Nanobody Design Against a Pseudomonas Transcriptional Regulator

A lysine projected from the helical surface of the target, a Pseudomonas transcriptional regulator, and the starting nanobody met it with a salt bridge, a hydrogen bond and nonpolar contacts. The structures and binding effects described here all came from computation, and none was measured.

Target sequence: MSMAMTSQQQVEYLIGQVNALVGQIKLAKNSKGELGRIQAAEQLGHLRGYLTSLEHGGLILQQDGGRLHAALDRYAHFLKGHA

Starting nanobody: QVQLVESGGGLVQAGGSLRLSCAASGRINSRYVMGWFRQAPGKERDIVAAIILSNGKTYYADSVKGRFTISRDNAKNTVYLQMNSLKPEDTAVYYCNAENPLAESEEERLSWGQGTQVTVSS

Predicted complex (target, then binder):
């Protein structure tokens, strides 16, 4: 077996990182700290890039990509609204 | 959509311990972030703790770090909150929460329990 991640493993990694981002956002809202919000925004940008790479490589189903884009957009909105 | 039922609340003296349980009646899997929130009278509902089911990583509000522990059992349909060294300011209704970030609608994304009262007396 390859030491590199398969496409399925990469998709599962991304899903896990979206869940971790949700945890970070929950804490950032509770702490009122700008640093936590900046860190969450930076992670969100990283995950968007990861998702785009999977899409360009044909490594993710269109439906799964769409759901992940919708989730990332939703949490981006939360961060911008200080919600 | 997951239905959540909290249990384990009650009256306890300061310094005491309680363990809250959150039983899920729908399937929870690696796509869920489970958490505990609390709401004191006249205040907003605030996060207490969260656990990421895909990797087990946990998060805690600063006010409870070192005193509270979130966990799940081997069946993965129940999440616990172990609360030690309780203080009067921990008095609140505690709510279990399940979030599926990939859900298509807000109603499917978030599920809340009915809450369980925790009262810590001096």
């Amino acid at each position: 077996m390859s030491m590199a991640m398969t496409s399925q493993q990469q998709v599962e990694y991304l899903i896990g990182q979206v869940n971790a981002l949700v945890g970070q956002i929950k804490l950032a809202k509770n702490s009122k700290g700008e640093l936590g919000r900046i860190q969450a925004a930076e992670q969100l940008g990283h995950l968007r890039g990861y998702l785009t790479s999977l899409e360009h490589g044909g490594l993710i189903l269109q439906q799964d990509g769409g759901r992940l884009h919708a989730a990332l957009d939703r949490y981006a909105h939360f961060l911008k609204g200080h919600a | 959509q997951v239905q959540l039922v909290e249990s384990g609340g009650g009256l306890v003296q300061a310094g005491g311990s309680l363990r809250l349980s959150c039983a899920a009646s729908g399937r929870i899997n690696s796509r869920y972030v489970m958490g505990w929130f609390r709401q004191a009278p006249g205040k907003e509902r605030d996060i207490v703790a969260a656990i990421i089911l895909s990797n087990g990583k946990t998060y805690y509000a600063d006010s409870v770090k070192g005193r509270f522990t979130i966990s799940r059992d081997n069946a993965k349909n129940t999440v616990y909150l172990q609360m030690n060294s309780l203080k009067p300011e921990d008095t609140a209704v505690y709510y279990c929460n399940a979030e599926n970030p990939l859900a298509e609608s807000e109603e499917e994304r978030l599920s809340w329990g009915q809450g369980t009262q925790v009262t810590v007396s001096s």

Residues are numbered sequentially along each chain, without an antibody numbering scheme. The lysine, target K26, lay against nanobody framework residues F37 and I47 and bonded to N97 and E99 in CDR3, the third binding loop. CDR1 and CDR2 covered the helix around target N19, while CDR3 also reached target R67, R74 and Y75. Each design was made from, and compared with, the best so far, called the working design.

The first design carried V33→I in CDR1, where the valine rested against target N19 and V22. Predicted binding was reduced, and the complex could not be modelled reliably. Isoleucine adds only one carbon, which suggested that there was little spare room against the helix.

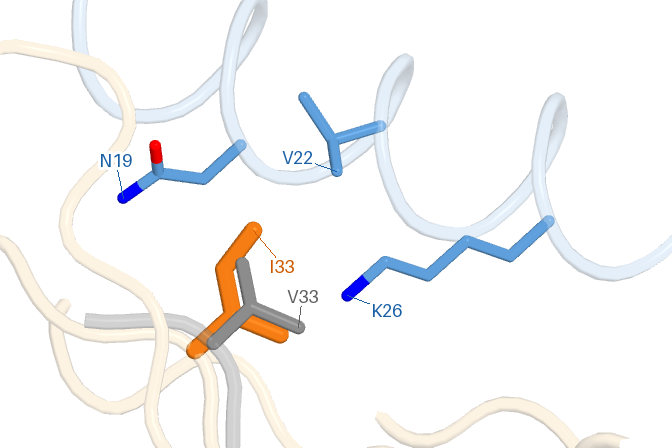
V33→I near target N19, V22 and K26, with the old side chain gray, the new one orange and target residues blue. Only one of the repeated predictions is pictured each time, with dashes for its possible hydrogen bonds; the discussion ignores those that don't recur across predictions.

In CDR2, Y59→F removed the hydroxyl from a ring that lay over target G23 and L27. Predicted binding was greatly improved. The phenylalanine kept those contacts and also reached target A20. Glycine, alanine and leucine offer no side-chain hydrogen bonds, so a wholly nonpolar ring probably suited this patch better. This became the working design.

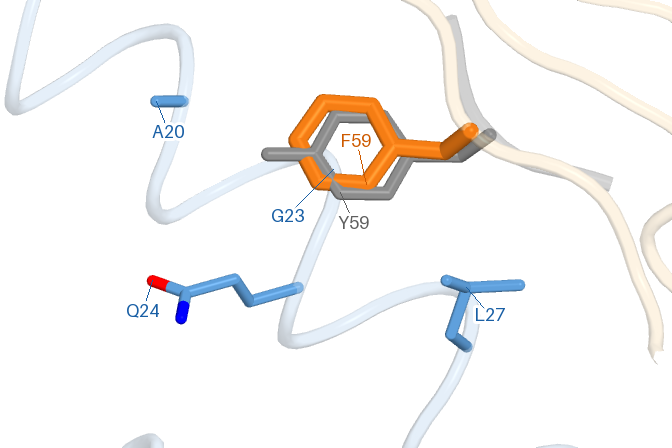
Y59→F beside target A20, G23, Q24 and L27.

The next design combined R31→Y, E99→W and R109→E. Nanobody R31 now only grazed target N19, whereas E99 formed the salt bridge to target K26 and a hydrogen bond to Y75. R109 lay against target R74 and F78 and also bonded to Y75. The combination greatly reduced predicted binding and gave no dependable structure. Losing the salt bridge was a plausible cause, but the three effects could not be separated.

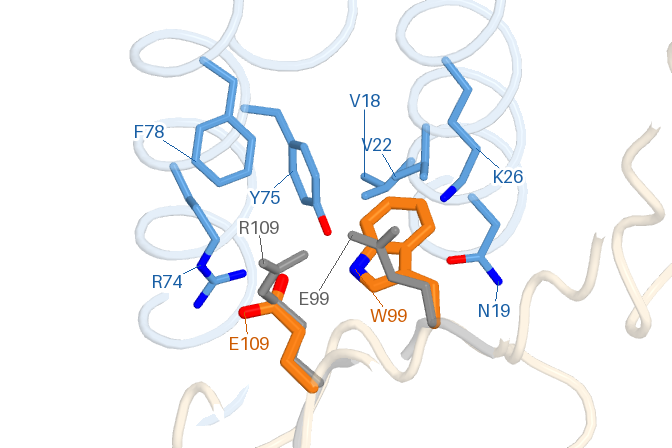
R109→E and E99→W laid onto the earlier pose, near target K26, R74, Y75 and F78.

V33→N placed an amide where the valine touched target N19. Predicted binding was sharply reduced. The asparagine kept that contact and hydrogen-bonded to the N19 backbone, but nanobody N97 lost its bond to target K26, and R109 left target F78. The new bond apparently could not make up for disturbing the fit elsewhere.

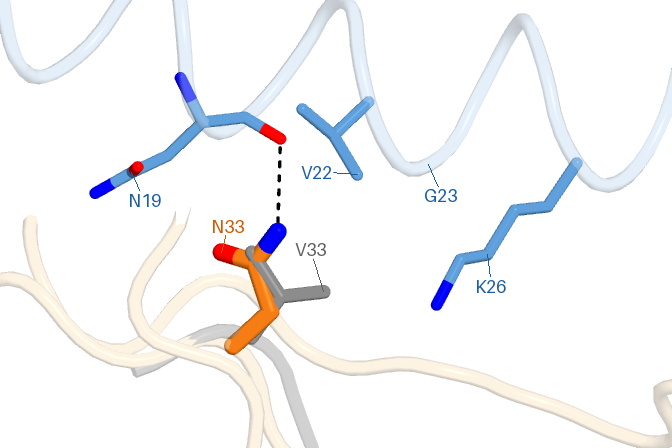
V33→N among target N19, V22, G23 and K26.

Three CDR3 mutations followed: N97→K, E99→W and L102→F. The original N97 and E99 both bonded to target K26, and L102 nestled against target I15 and L68. Predicted binding was again much reduced, with no trustworthy placement of the nanobody. Removing an acid and adding a lysine beside K26 probably turned attraction into repulsion, although the larger rings may also have contributed.

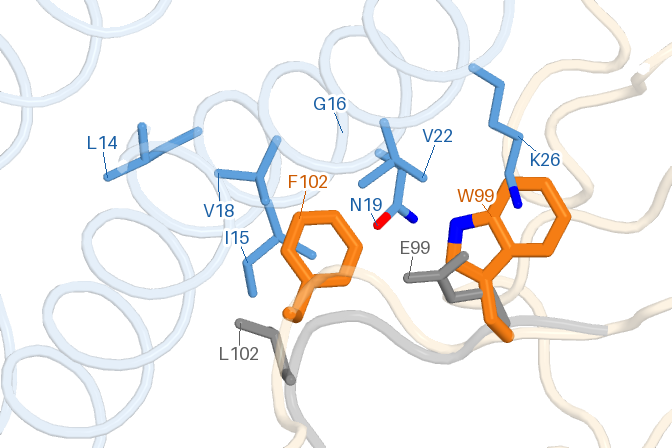
L102→F and E99→W laid onto the earlier pose, near target I15, N19, V22 and K26.

Another design joined R31→H and Y32→F in CDR1 with S54→L in CDR2. R31 brushed target N19, S54 brushed target G16, and Y32 had no steady partner. Together, the mutations improved predicted binding. H31 and L54 both settled against target I15, the H31 backbone bonded to target N19, and F32 just reached N19. In CDR3, E99 gained contact with target V22, P101 with V18, and the A103 backbone bonded to R74. Covering the nonpolar I15 may have helped, but this design alone could not assign the credit. All three mutations entered the working design.

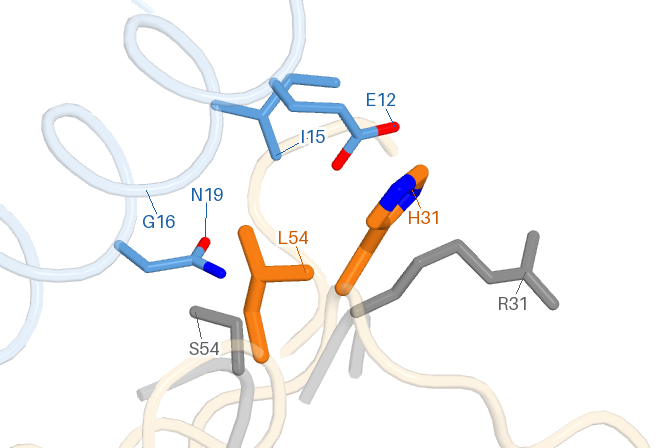
R31→H and S54→L near target E12, I15, G16 and N19.

L54→F, E99→P and E104→W were then made together. L54 touched target I15, E99 engaged target V22, K26 and Y75, and E104 made only glancing contact with target R67 and R74. Predicted binding was greatly reduced, and the docking was uncertain. Proline cannot form a salt bridge and restricts the backbone, so it was a likely contributor, though either aromatic residue could also have interfered.

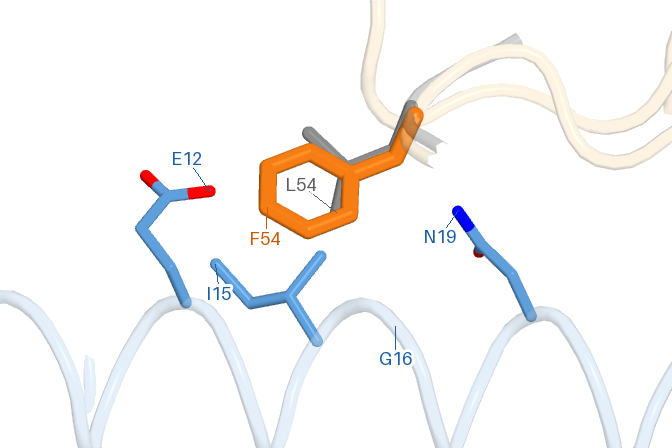
L54→F laid onto the earlier pose, near target E12, I15, G16 and N19.

The combination I52→D, N97→R and E99→P altered the CDR2 isoleucine that covered target N19 and A20, along with both polar partners of target K26. A large reduction in predicted binding followed, without a reliable model. The design plausibly buried an acid against A20 while confronting K26 with another positive charge, but neither effect was isolated.

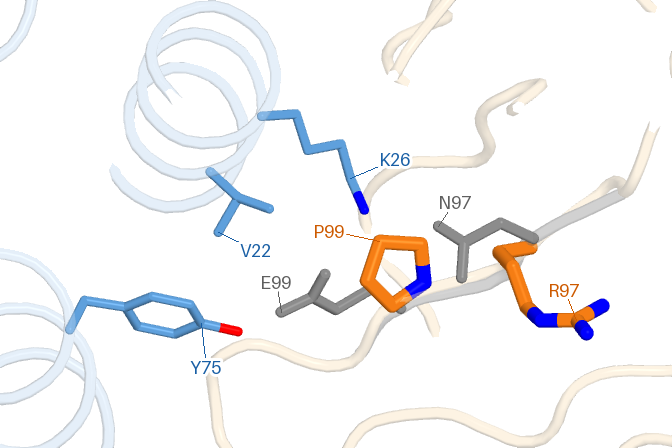
E99→P and N97→R laid onto the earlier pose, near target V22, K26 and Y75.

F59→H exchanged the ring covering target A20, G23 and L27 for a smaller, more polar one. This mutation alone greatly reduced predicted binding and left the nanobody without a settled position. Histidine's ring nitrogens favor water or hydrogen-bond partners, which this patch was probably unable to supply.

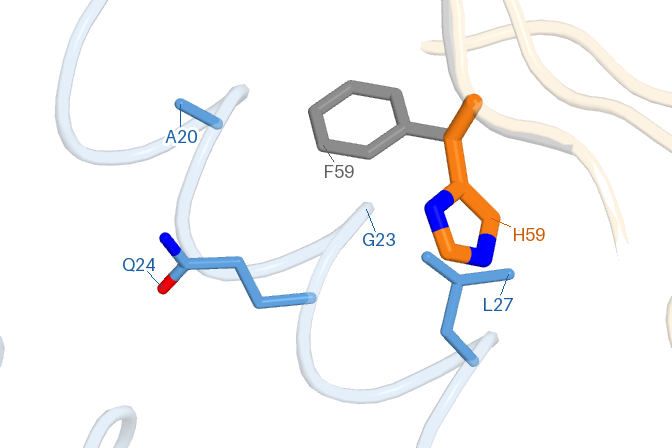
F59→H laid onto the earlier pose, beside target A20, G23, Q24 and L27.

L54→T shortened the side chain resting on target I15. Predicted binding was reduced. The threonine no longer reached I15 and only skimmed target N19. Nanobody L102 gained a backbone bond to target R67, but P101 lost contact with target V18, and R109 lost its bond to target Y75. The comparison suggested that leucine's nonpolar reach was useful in its own right.

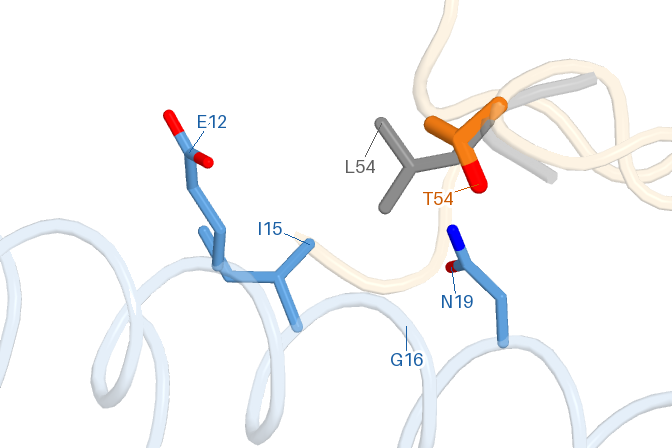
L54→T near target E12, I15, G16 and N19.

In CDR3, A103→V enlarged a residue that bonded to target R74 through its backbone. Predicted binding was essentially unchanged. The valine made only faint contact with R74, and framework D46 gained contact with target N30. Nanobody V33 and E99 slipped off target V22, and R109 lost its bond to target Y75. These shifts either balanced out or mattered little, and the working design kept alanine.

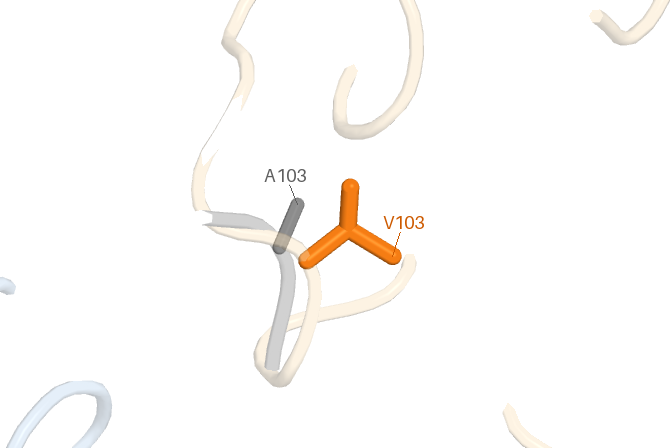
A103→V, with no target residue close enough to be drawn.

The next design carried F59→W, E104→R and R109→Y. F59 covered the patch around target G23, E104 lay at the edge of target R67 and R74, and R109 engaged target R74, Y75 and F78. Predicted binding was strongly reduced, and no credible arrangement emerged. An oversized ring, a new positive charge near target arginines, or the loss of R109 could each have been responsible.

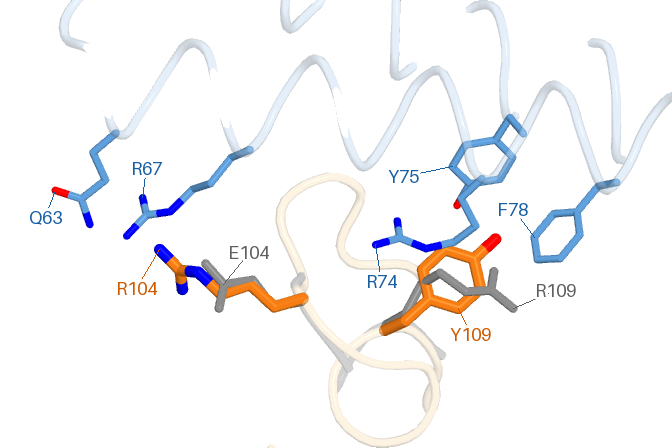
R109→Y and E104→R laid onto the earlier pose, near target R67, R74, Y75 and F78.

V33→Y introduced an aromatic ring where the valine met target N19 and V22. It greatly reduced predicted binding. The tyrosine touched V22 and hydrogen-bonded to target K26, but nanobody N97 lost its own bond to K26, F59 left target G23, and E99 left V22. With isoleucine and asparagine also disfavored, the position appeared to need a side chain both small and nonpolar.

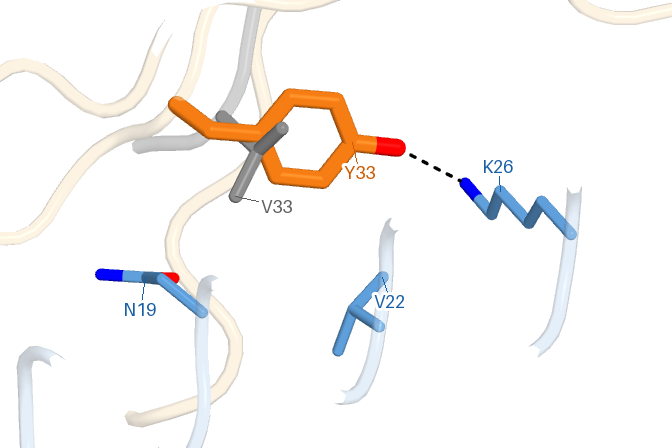
V33→Y near target N19, V22 and K26.

F32→Q replaced a CDR1 ring that scarcely reached target N19. Predicted binding remained about the same. Glutamine made similarly light contact, which suggested that this peripheral position did not depend on an aromatic side chain. The working design retained F32.

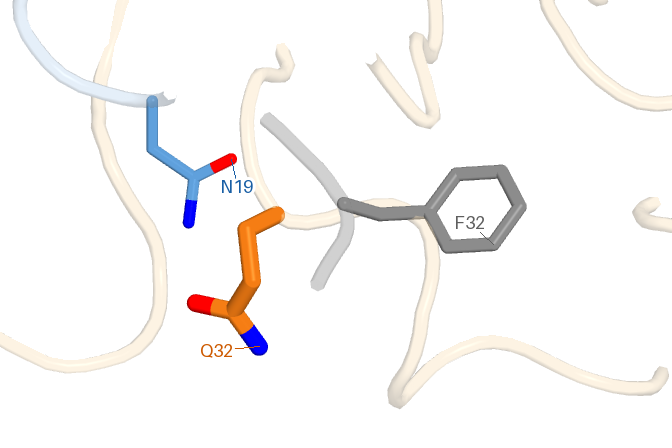
F32→Q beside target N19.

F59→Y restored the hydroxyl to the ring lying over target A20, G23 and L27. Predicted binding was greatly reduced. The tyrosine held only L27, as though accommodating the hydroxyl had moved the ring off the small residues. The preference for phenylalanine had thus persisted through the other changes to CDR1 and CDR2.

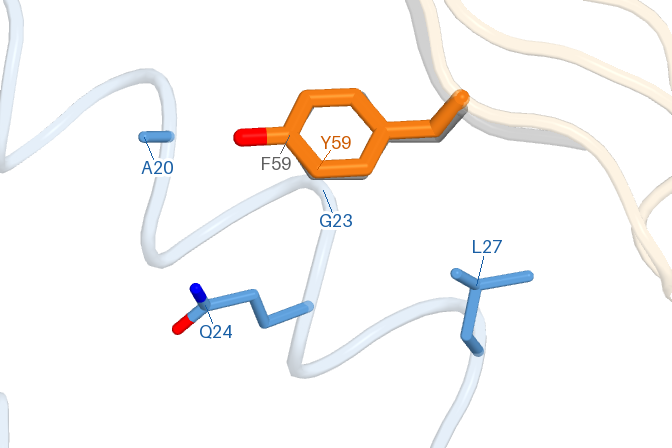
F59→Y beside target A20, G23, Q24 and L27.

R109→S shortened the CDR3 arginine that lay against target R74 and F78 and bonded to Y75, removing a positive charge close to that of R74. The result was a large reduction in predicted binding, with no dependable model of the complex. The long side chain's contacts, or its support of the loop, probably outweighed any repulsion. Its bond to Y75 was a less likely explanation, since that had disappeared without penalty in the A103→V design.

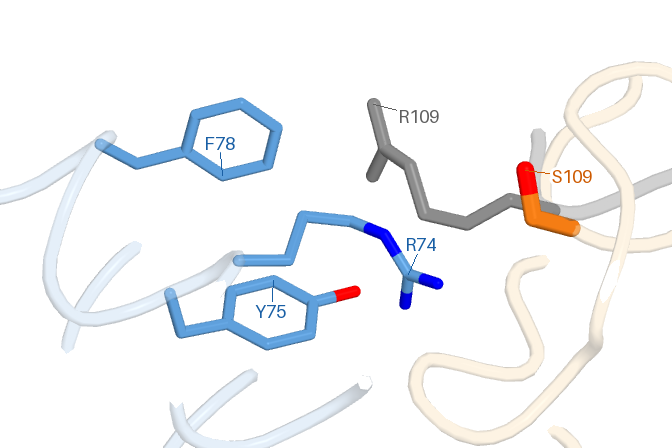
R109→S laid onto the earlier pose, near target R74, Y75 and F78.

P101→S changed a CDR3 proline that sat against target V18, N19, V22 and Y75 and bonded through its backbone to R74. Predicted binding was effectively unchanged. Serine kept the backbone bond and added a hydrogen bond to N19, perhaps offsetting the lost nonpolar contacts. Nanobody H31 lost its backbone bond to N19, and R109 its bond to Y75. Proline stayed in the working design.

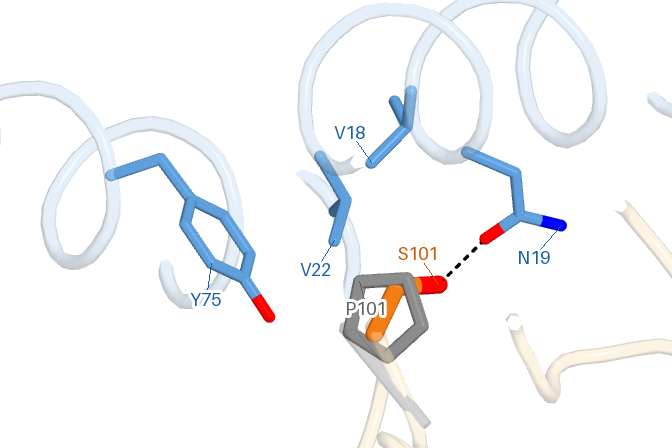
P101→S among target V18, N19, V22 and Y75.

I52→V trimmed one carbon from the CDR2 side chain covering target N19 and A20. Predicted binding was improved. Valine retained both contacts, while nanobody F59 gained target Q24 and P101 lost target V18. The smaller residue may have let CDR2 sit closer to the helix, although the contacts did not fully explain the gain. The mutation was carried forward.

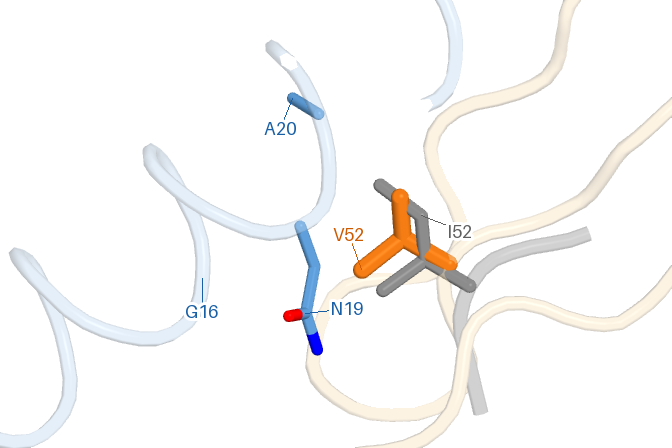
I52→V near target G16, N19 and A20.

This was the best design overall. It carried R31→H, Y32→F, I52→V, S54→L and Y59→F, and its predicted binding was greatly improved over the start. In its confidently modelled interface, nanobody H31 also bonded to target E12, and K57 touched target A20.

Final nanobody: QVQLVESGGGLVQAGGSLRLSCAASGRINSHFVMGWFRQAPGKERDIVAAIVLLNGKTFYADSVKGRFTISRDNAKNTVYLQMNSLKPEDTAVYYCNAENPLAESEEERLSWGQGTQVTVSS

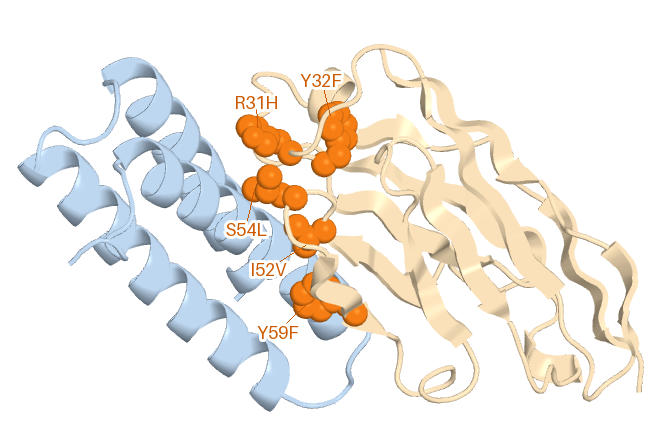
The final complex, with the target pale blue, the nanobody pale orange and side chains that differ from the start as orange spheres.

For this target, the predictions favored closely fitted nonpolar side chains along the helix from I15 to L27. On the nanobody, that meant phenylalanine at 59 over target A20, G23 and L27, valines at 33 and 52 around target N19, and leucine at 54 against target I15, which H31 and L102 also covered. The models kept target K26 against nanobody F37 and I47 and bonded to N97 and E99, although those last two were only ever changed alongside other residues. They also favored keeping R109 against target R74 and F78, despite the like charges.

Nanobody positions 32, 101 and 103 tolerated the substitutions tried, without gain. The changes to avoid, on these predictions, were a polar ring at 59, a larger or polar residue at 33, a short polar residue at 54 or 109, and combinations that removed the acid facing target K26.